# Reshaping a nanobody against a cyclic nucleotide-binding protein

The starting design is a 125-residue nanobody facing a cyclic nucleotide-binding protein from the Erythrobacter/Porphyrobacter group. All structures and effects on binding here are computed estimates, and none has been measured.

Target: MPLDEHDRAALSSLETGPVCARDARTDIAREGENPTVIRLLISGWACRYKDLPDGRRQIVGFFLPGDFCDLNIYILSELDHSIGALTAVRFYEIQPHQFHEVIDERPHLLRALLWHEMVSAGIQREWLLSIGQRSPLERLAHLFVELYYRLKAVGLATGLGFDLPITQNHLAEANGLSLVHLNRTLQEMRREELIELSDRQLRIVDLDRLKRVAMFNNNYLHFNR

Starting nanobody: EVQLVESGGGLVEAGGSLRLSCVASGLTVDNHNMAWFRQVPGQEREFVSHIYAANDETYYADSVKGRFTISRDNAKNAMYLQMNELKPDDTAVYYCAAGSFLFFPLRDGGNYPFWGQGTQVTVSS

Predicted starting complex, target first:
């Protein structure tokens, strides 16, 4: 949904406050905390995750530059998940009262934020489908196509290539795989010439072929609107 | 309040060089997508170049690639456009713009909420 110049300027005013940095592999916020700020990611990758009591971890979503990490606090008071920095990150910290001042009297902005959250929920549903029904090869293929489209939409893909600055362990935790199984699957993808991956750079060799392997349908991403 | 102030425009012979400056206040150049646009009277604004804050990479319109270089100096909170091998077709008012992380593509001037007042560049034949 298009926003006029006044609505865009109002929303952009949230990006003039303090910037924070966190090192790779540190937490930004922990499950059970009462978060006091909304965070807009400037650079680097972060994630939403949950741990089981025995230490097993599931990454349930990635945050990329331009994502709000914590819109839940706009309405909800306690985190039901943790937010972690996967790489070194920078983000704006936005006070909830500032967010309310910009949003509450501007229904077009509220609808745009709702749109963003609906797309985020759709991505999470697709991850659920993938973990529940796709094979390891199909899951990784699907994730890489999804990341390609998401990164392209924010100008972080060149041709069919993009930075993949996260570890194999992060990929395993996102795909519900052991590290051994993830590594084996990546080796299979390279042998089949589906991807090239070196020096934290991923290139999709043939997008249509990778999409067919993934059984990819882009209807949930909504990028052409 | 955000202000962007351009300087460095002027008259130059074809083949010459100019360096434009944009000094920002109310925002940090390092933390924003920054861009140069240009406009000939009666025409729409044209994308020239931008720096993407998320990866610190620079991007150029095909018409200026290889001749223009965008850069920034975080200590001075400034952005620059070095313009070499200038052509009469480069004659325009050049604008500094600062964008949001929320609006894409960055080549679209409508996605930049903050603009300077512009500086005139005139290239004589």

Numbering is sequential along each chain, without an antibody scheme. The nanobody uses all three binding loops. CDR1 meets the target's strand residues Val19, Arg90 and Tyr92, while CDR2 rests on the target's Pro65 and Val154 to Leu156. CDR3 sets Phe101, Leu102, Phe103 and Phe104 against largely nonpolar target surface and hydrogen-bonds to the target's Arg8 and Glu15. This design is the first running best.

## 1. F101Y+F103S

Q: Is the F101Y+F103S design predicted to be a stronger binder?

A: No, far weaker, with no reliable pose. In the starting design, Phe101 lies against the target's Ile42 and Tyr92, and Phe103 against its Arg8 and Leu11. Adding a hydroxyl to one ring and removing the other may spoil nonpolar packing, but their effects cannot be separated.

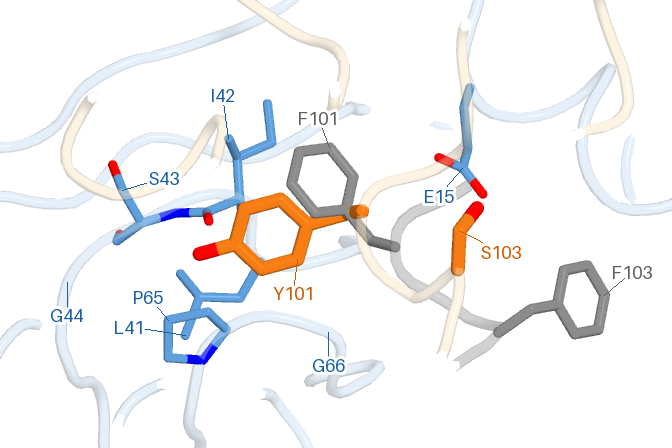
F101Y+F103S laid onto the earlier pose near target Glu15, Ile42 and Pro65, with old side chains gray, new ones orange and target residues blue. In every panel, a dashed line is a polar contact in that particular model; the text follows the consensus of the predictions, so the two can differ.

## 2. F104L

Q: How does F104L alter the modelled interaction with the target?

A: The interaction is greatly diminished, and no convincing pose remains. Phe104 in CDR3 covers the target's Val154. Leucine is also hydrophobic, so the ring's size or flat shape probably matters.

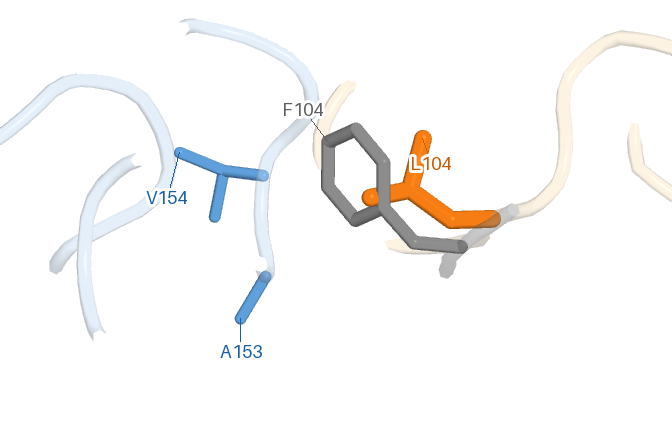
F104L beside target Ala153 and Val154.

## 3. F103Y

Q: Would F103Y be expected to bind better or worse than the running best?

A: Far worse, without a dependable pose. The change only adds a hydroxyl to the ring lying against the target's Arg8 and Leu11. That spot may lack room for it, or a partner to compensate for burying it.

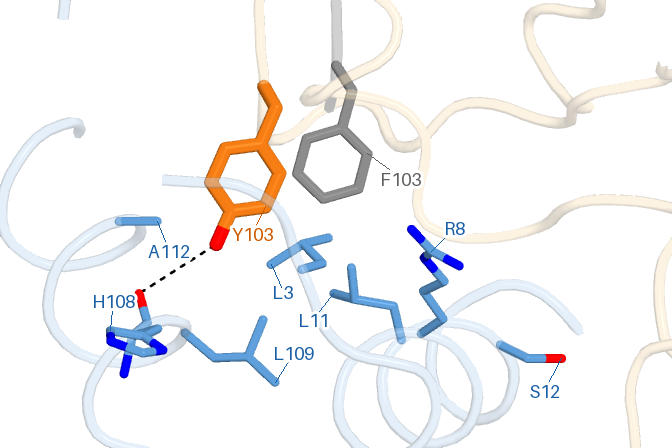
F103Y among target Leu3, Arg8, Leu11 and Ser12.

## 4. E57K

Q: Is the E57K design a stronger binder in the prediction?

A: Yes, stronger, and it becomes the running best. Neither glutamate nor lysine at this CDR2 position touches the target consistently, so the contacts do not explain the gain. A positive charge may suit nearby acidic surface better than a negative one.

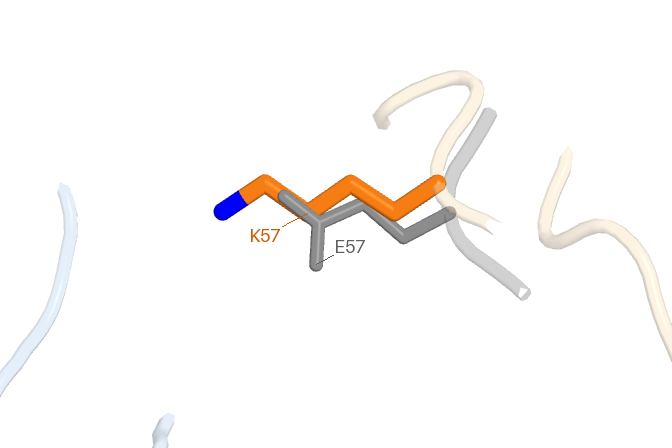
E57K, with no target residue close enough to draw.

## 5. Y59H+G99D

Q: What does Y59H+G99D do to the predicted interaction?

A: It weakens it sharply, leaving no trustworthy pose. Tyr59 in CDR2 only grazes the target's Gly155, and Gly99 in CDR3 its Glu15. Aspartate could repel that glutamate or constrain the loop, though the histidine may also contribute.

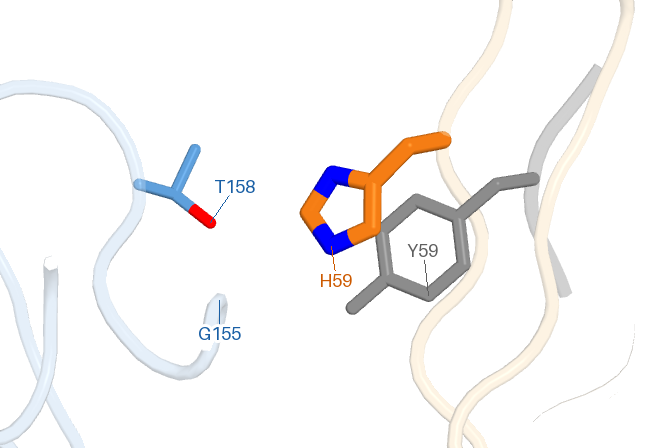
Y59H near target Gly155 and Thr158.

## 6. D30I

Q: Should D30I bind better or worse than the running best, as modelled?

A: Neither; about the same, and it is not kept. In the running best, Asp30 in CDR1 makes a backbone hydrogen bond with the target's Arg90, which isoleucine merely brushes. The acidic side chain appears dispensable.

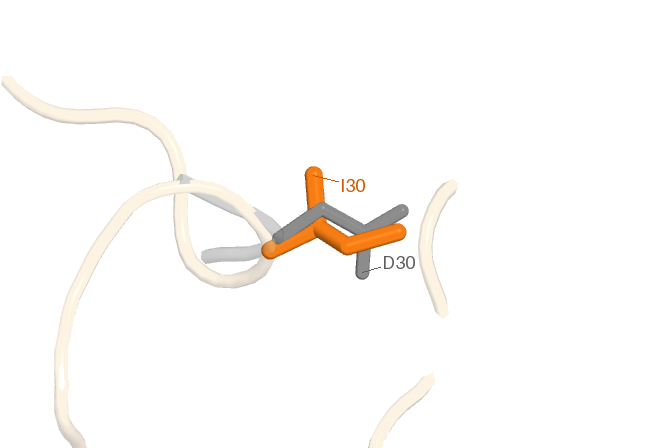
D30I, with no target residue near enough to be shown.

## 7. D30G+N31H

Q: Is D30G+N31H computed to be a stronger binder?

A: No, it is weaker. Both CDR1 positions lose their hydrogen bonds to the target's Arg90. His31 packs against the target's Val19 and Tyr92 and keeps the backbone bond to Tyr92, but the nanobody's His32 loses its own bond to that tyrosine. Since position 30 tolerates isoleucine, suspicion falls on His31, although glycine could also loosen the loop.

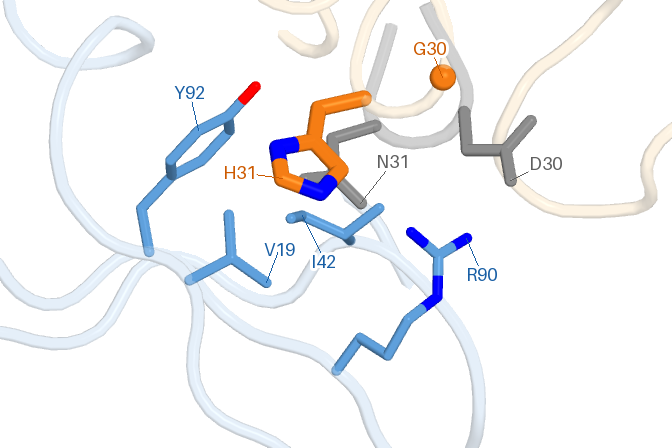
D30G+N31H by target Val19, Arg90 and Tyr92.

## 8. F101W+F104L

Q: How does F101W+F104L affect the computed interaction?

A: It is greatly diminished, with no credible pose. Tryptophan enlarges the ring that meets the target's Ile42 and Tyr92, while leucine replaces the ring on its Val154. F104L already has this effect alone, so little can be concluded about tryptophan.

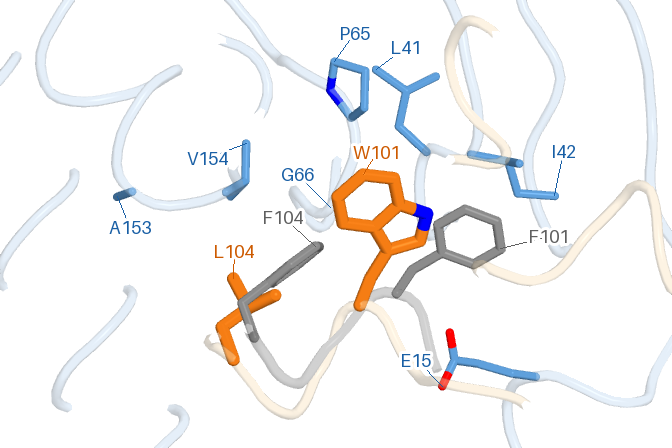
F101W+F104L near target Glu15, Ile42 and Val154.

## 9. H32W

Q: Would H32W be predicted to bind better or worse than the running best?

A: Worse. Like histidine, Trp32 in CDR1 hydrogen-bonds to the target's Tyr92 and Glu15 backbone, but its packing moves from Tyr92 to Glu15. The nanobody's Phe103 gains contact with target Leu11, while its Ala54 leaves target Leu156. The larger ring may nudge the whole nanobody into a poorer fit.

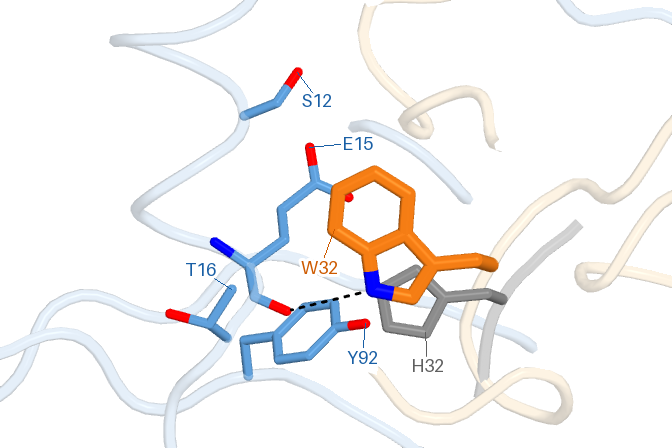
H32W beside target Ser12, Glu15 and Tyr92.

## 10. F103Y

Q: With Lys57 now present, is F103Y predicted to be a stronger binder?

A: No, again far weaker and without a reliable pose. Phe103 rests on the target's Arg8 in the running best. The repeated result supports the idea that a hydroxyl on this ring fits poorly.

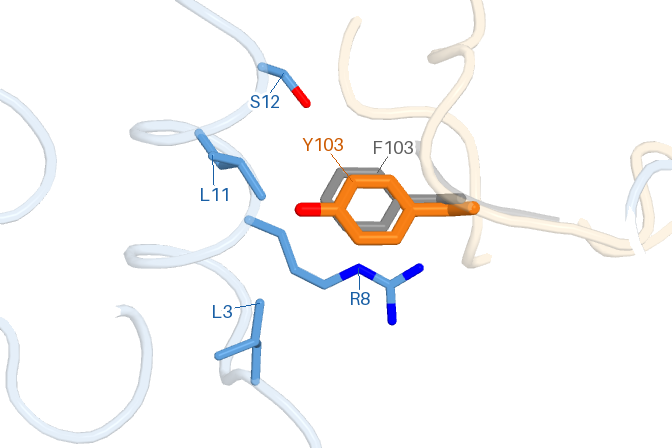
F103Y with target Leu3, Arg8, Leu11 and Ser12.

## 11. N111G

Q: How does N111G alter the predicted interaction?

A: It is much diminished. Asn111 in CDR3 hydrogen-bonds to the target's Arg8, whereas glycine makes no lasting contact. The nanobody's Tyr52 also lets go of target Val154, and its Asn31 of target Val19, although Phe101 gains target Gly66. Such scattered effects suggest that glycine's flexibility disturbs the pose beyond one lost bond.

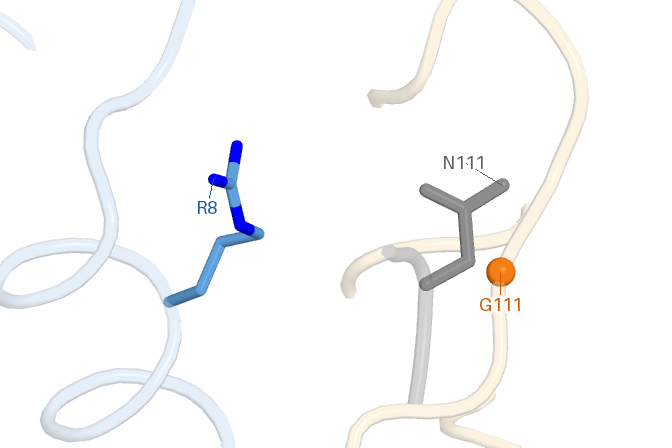
N111G next to target Arg8.

## 12. Y52N+F103L

Q: Is Y52N+F103L expected to bind better or worse than the running best?

A: Neither; about the same, so the running best stands. In CDR2, Asn52 gives up tyrosine's packing on the target's Val154 to Leu156 but hydrogen-bonds to the backbone of both Val154 and Gly155. Leu103 still meets the target's Arg8, though the nanobody's Asn111 no longer bonds to it. Neither ring seems essential, but opposing effects could be cancelling.

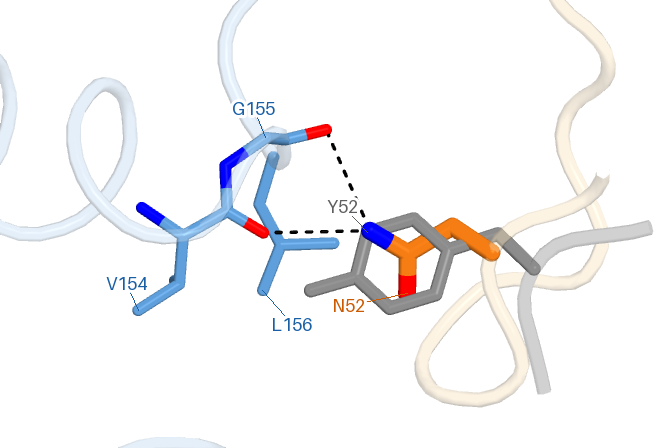
Y52N against target Val154, Gly155 and Leu156.

## 13. N55D+L102D

Q: Does N55D+L102D make a stronger binder in the model?

A: No, a far weaker one with no convincing pose. Leu102 in CDR3 nestles among the target's Leu11, Glu15, Leu40 and Phe68, and Asn55 in CDR2 touches its Leu156. Burying aspartate in that greasy pocket beside a glutamate is the likelier problem, though neither change is tested alone.

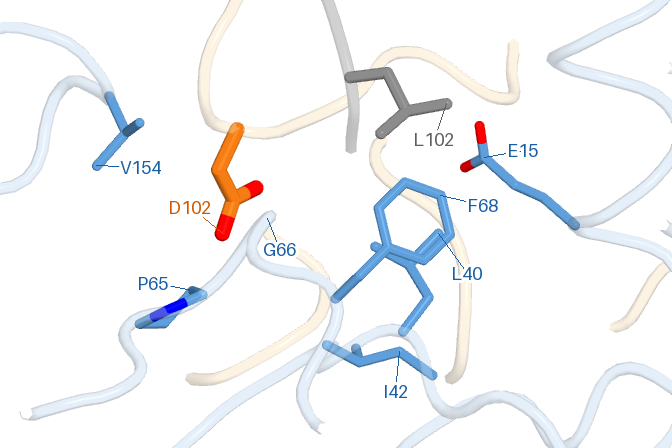
L102D laid onto the earlier pose, among target Glu15, Leu40 and Phe68.

## 14. N31M

Q: What effect does N31M have on the modelled interaction?

A: The interaction is diminished. Methionine keeps the contact with the target's Val19 and the backbone bond to its Tyr92, but only leans on Arg90 where asparagine hydrogen-bonds to it. The nanobody's Asp30 loses its backbone bond to that arginine too. Together with the His31 design, this suggests that a small polar side chain best holds CDR1 here.

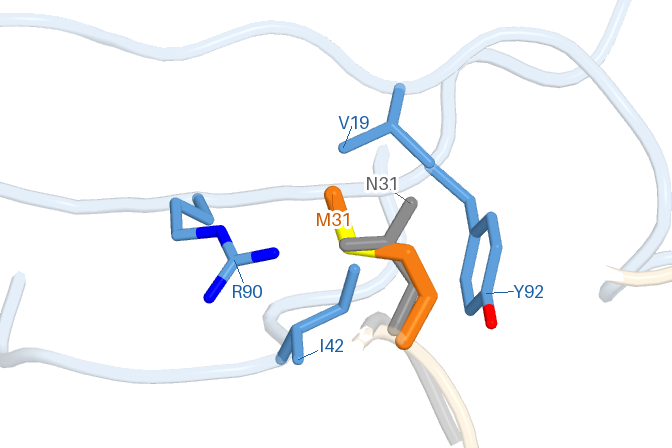
N31M beside target Val19, Arg90 and Tyr92.

## 15. G99R+F101Y

Q: Would G99R+F101Y bind better or worse than the running best, by prediction?

A: Far worse, with no dependable pose. Arginine brings bulk where Gly99 just skims the target's Glu15, and tyrosine adds a hydroxyl to the ring on its Ile42 and Tyr92. Either could crowd CDR3. Both designs with Tyr101 fare badly, but each carries a second change.

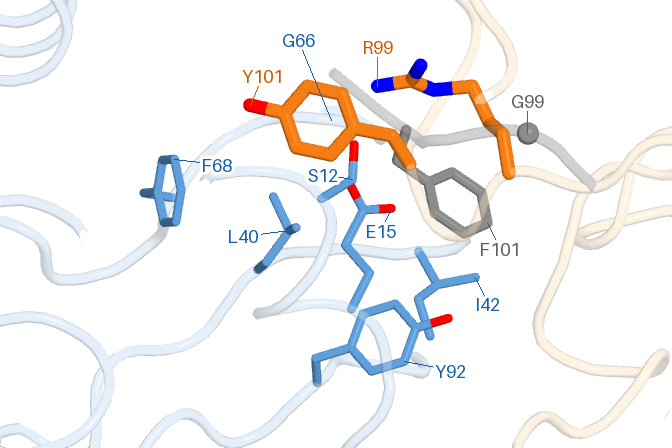
G99R+F101Y laid onto the earlier pose near target Glu15, Ile42 and Tyr92.

## 16. Y52T+F101I

Q: Is the Y52T+F101I design predicted to be a stronger binder?

A: Yes, stronger, and both changes join E57K in the running best. Ile101 keeps the backbone bond to the target's Glu15 and the packing on its Ile42 and Tyr92, and adds Leu40. Thr52 retains only the contact with target Leu156.

Elsewhere, the nanobody's Asn55 trades target Leu156 for a hydrogen bond to Asp163, and its Phe103 picks up target Leu11. Its Asn31 leaves target Val19, and its His32 stops bonding to target Tyr92. Smaller side chains may let the loops settle better, but the credit belongs to the pair.

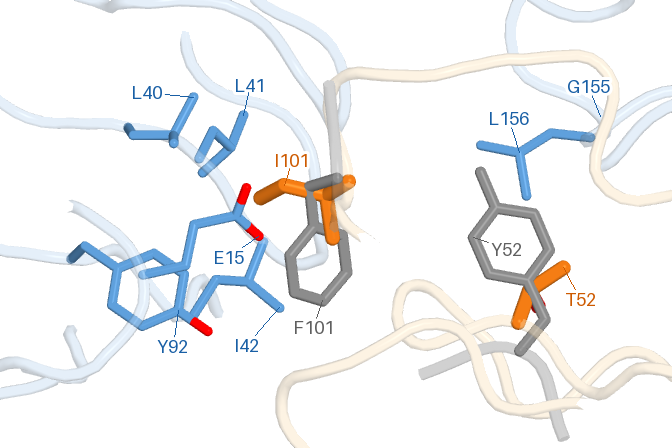
Y52T+F101I with target Leu40, Ile42, Tyr92 and Leu156.

## 17. F103L

Q: How does F103L alone alter the predicted interaction?

A: The interaction is enhanced, and the change is kept. Leucine stays against the target's Arg8 but drops the contact with its Leu11, while the nanobody's Gly110 gains a backbone hydrogen bond to Arg8. A smaller nonpolar side chain may leave that arginine better placed. The earlier neutral result could reflect Asn52 or the different background.

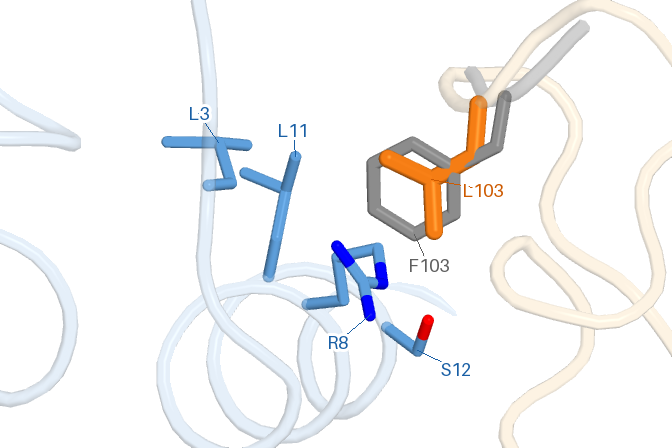
F103L among target Leu3, Arg8, Leu11 and Ser12.

## The best design and what the target wants

The best design overall carries Y52T+E57K+F101I+F103L: EVQLVESGGGLVEAGGSLRLSCVASGLTVDNHNMAWFRQVPGQEREFVSHITAANDKTYYADSVKGRFTISRDNAKNAMYLQMNELKPDDTAVYYCAAGSILLFPLRDGGNYPFWGQGTQVTVSS

It is predicted to bind far better than the start, with moderate confidence in the interface. Here Lys57 forms a salt bridge with the target's Asp163, a contact not seen when the lysine is introduced.

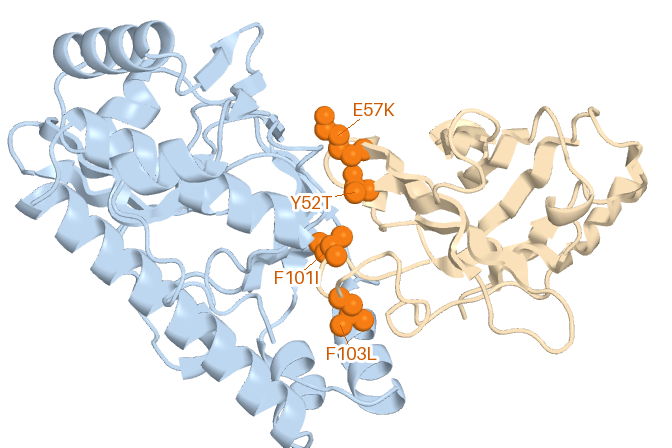
The whole final complex, with the target pale blue, the nanobody pale orange and side chains that differ from the start as orange spheres.

The predictions favor a nonpolar CDR3 core: Ile101 against the target's Leu40, Ile42 and Tyr92, Leu102 against its Leu11, Leu40 and Phe68, Leu103 on its Arg8, and Phe104 on its Val154. Around this core, they favor a small polar Asn31 at the target's Arg90, and Asn55 and a positive Lys57 facing its Asp163. Thr52 is favored in company with Ile101, and position 30 has some freedom.

They weigh against tyrosine at nanobody position 103, leucine at 104, glycine at 111 and bulkier side chains at 31 or 32. On weaker evidence from paired changes, they also discourage charge at 99 or 102 and larger rings at 101.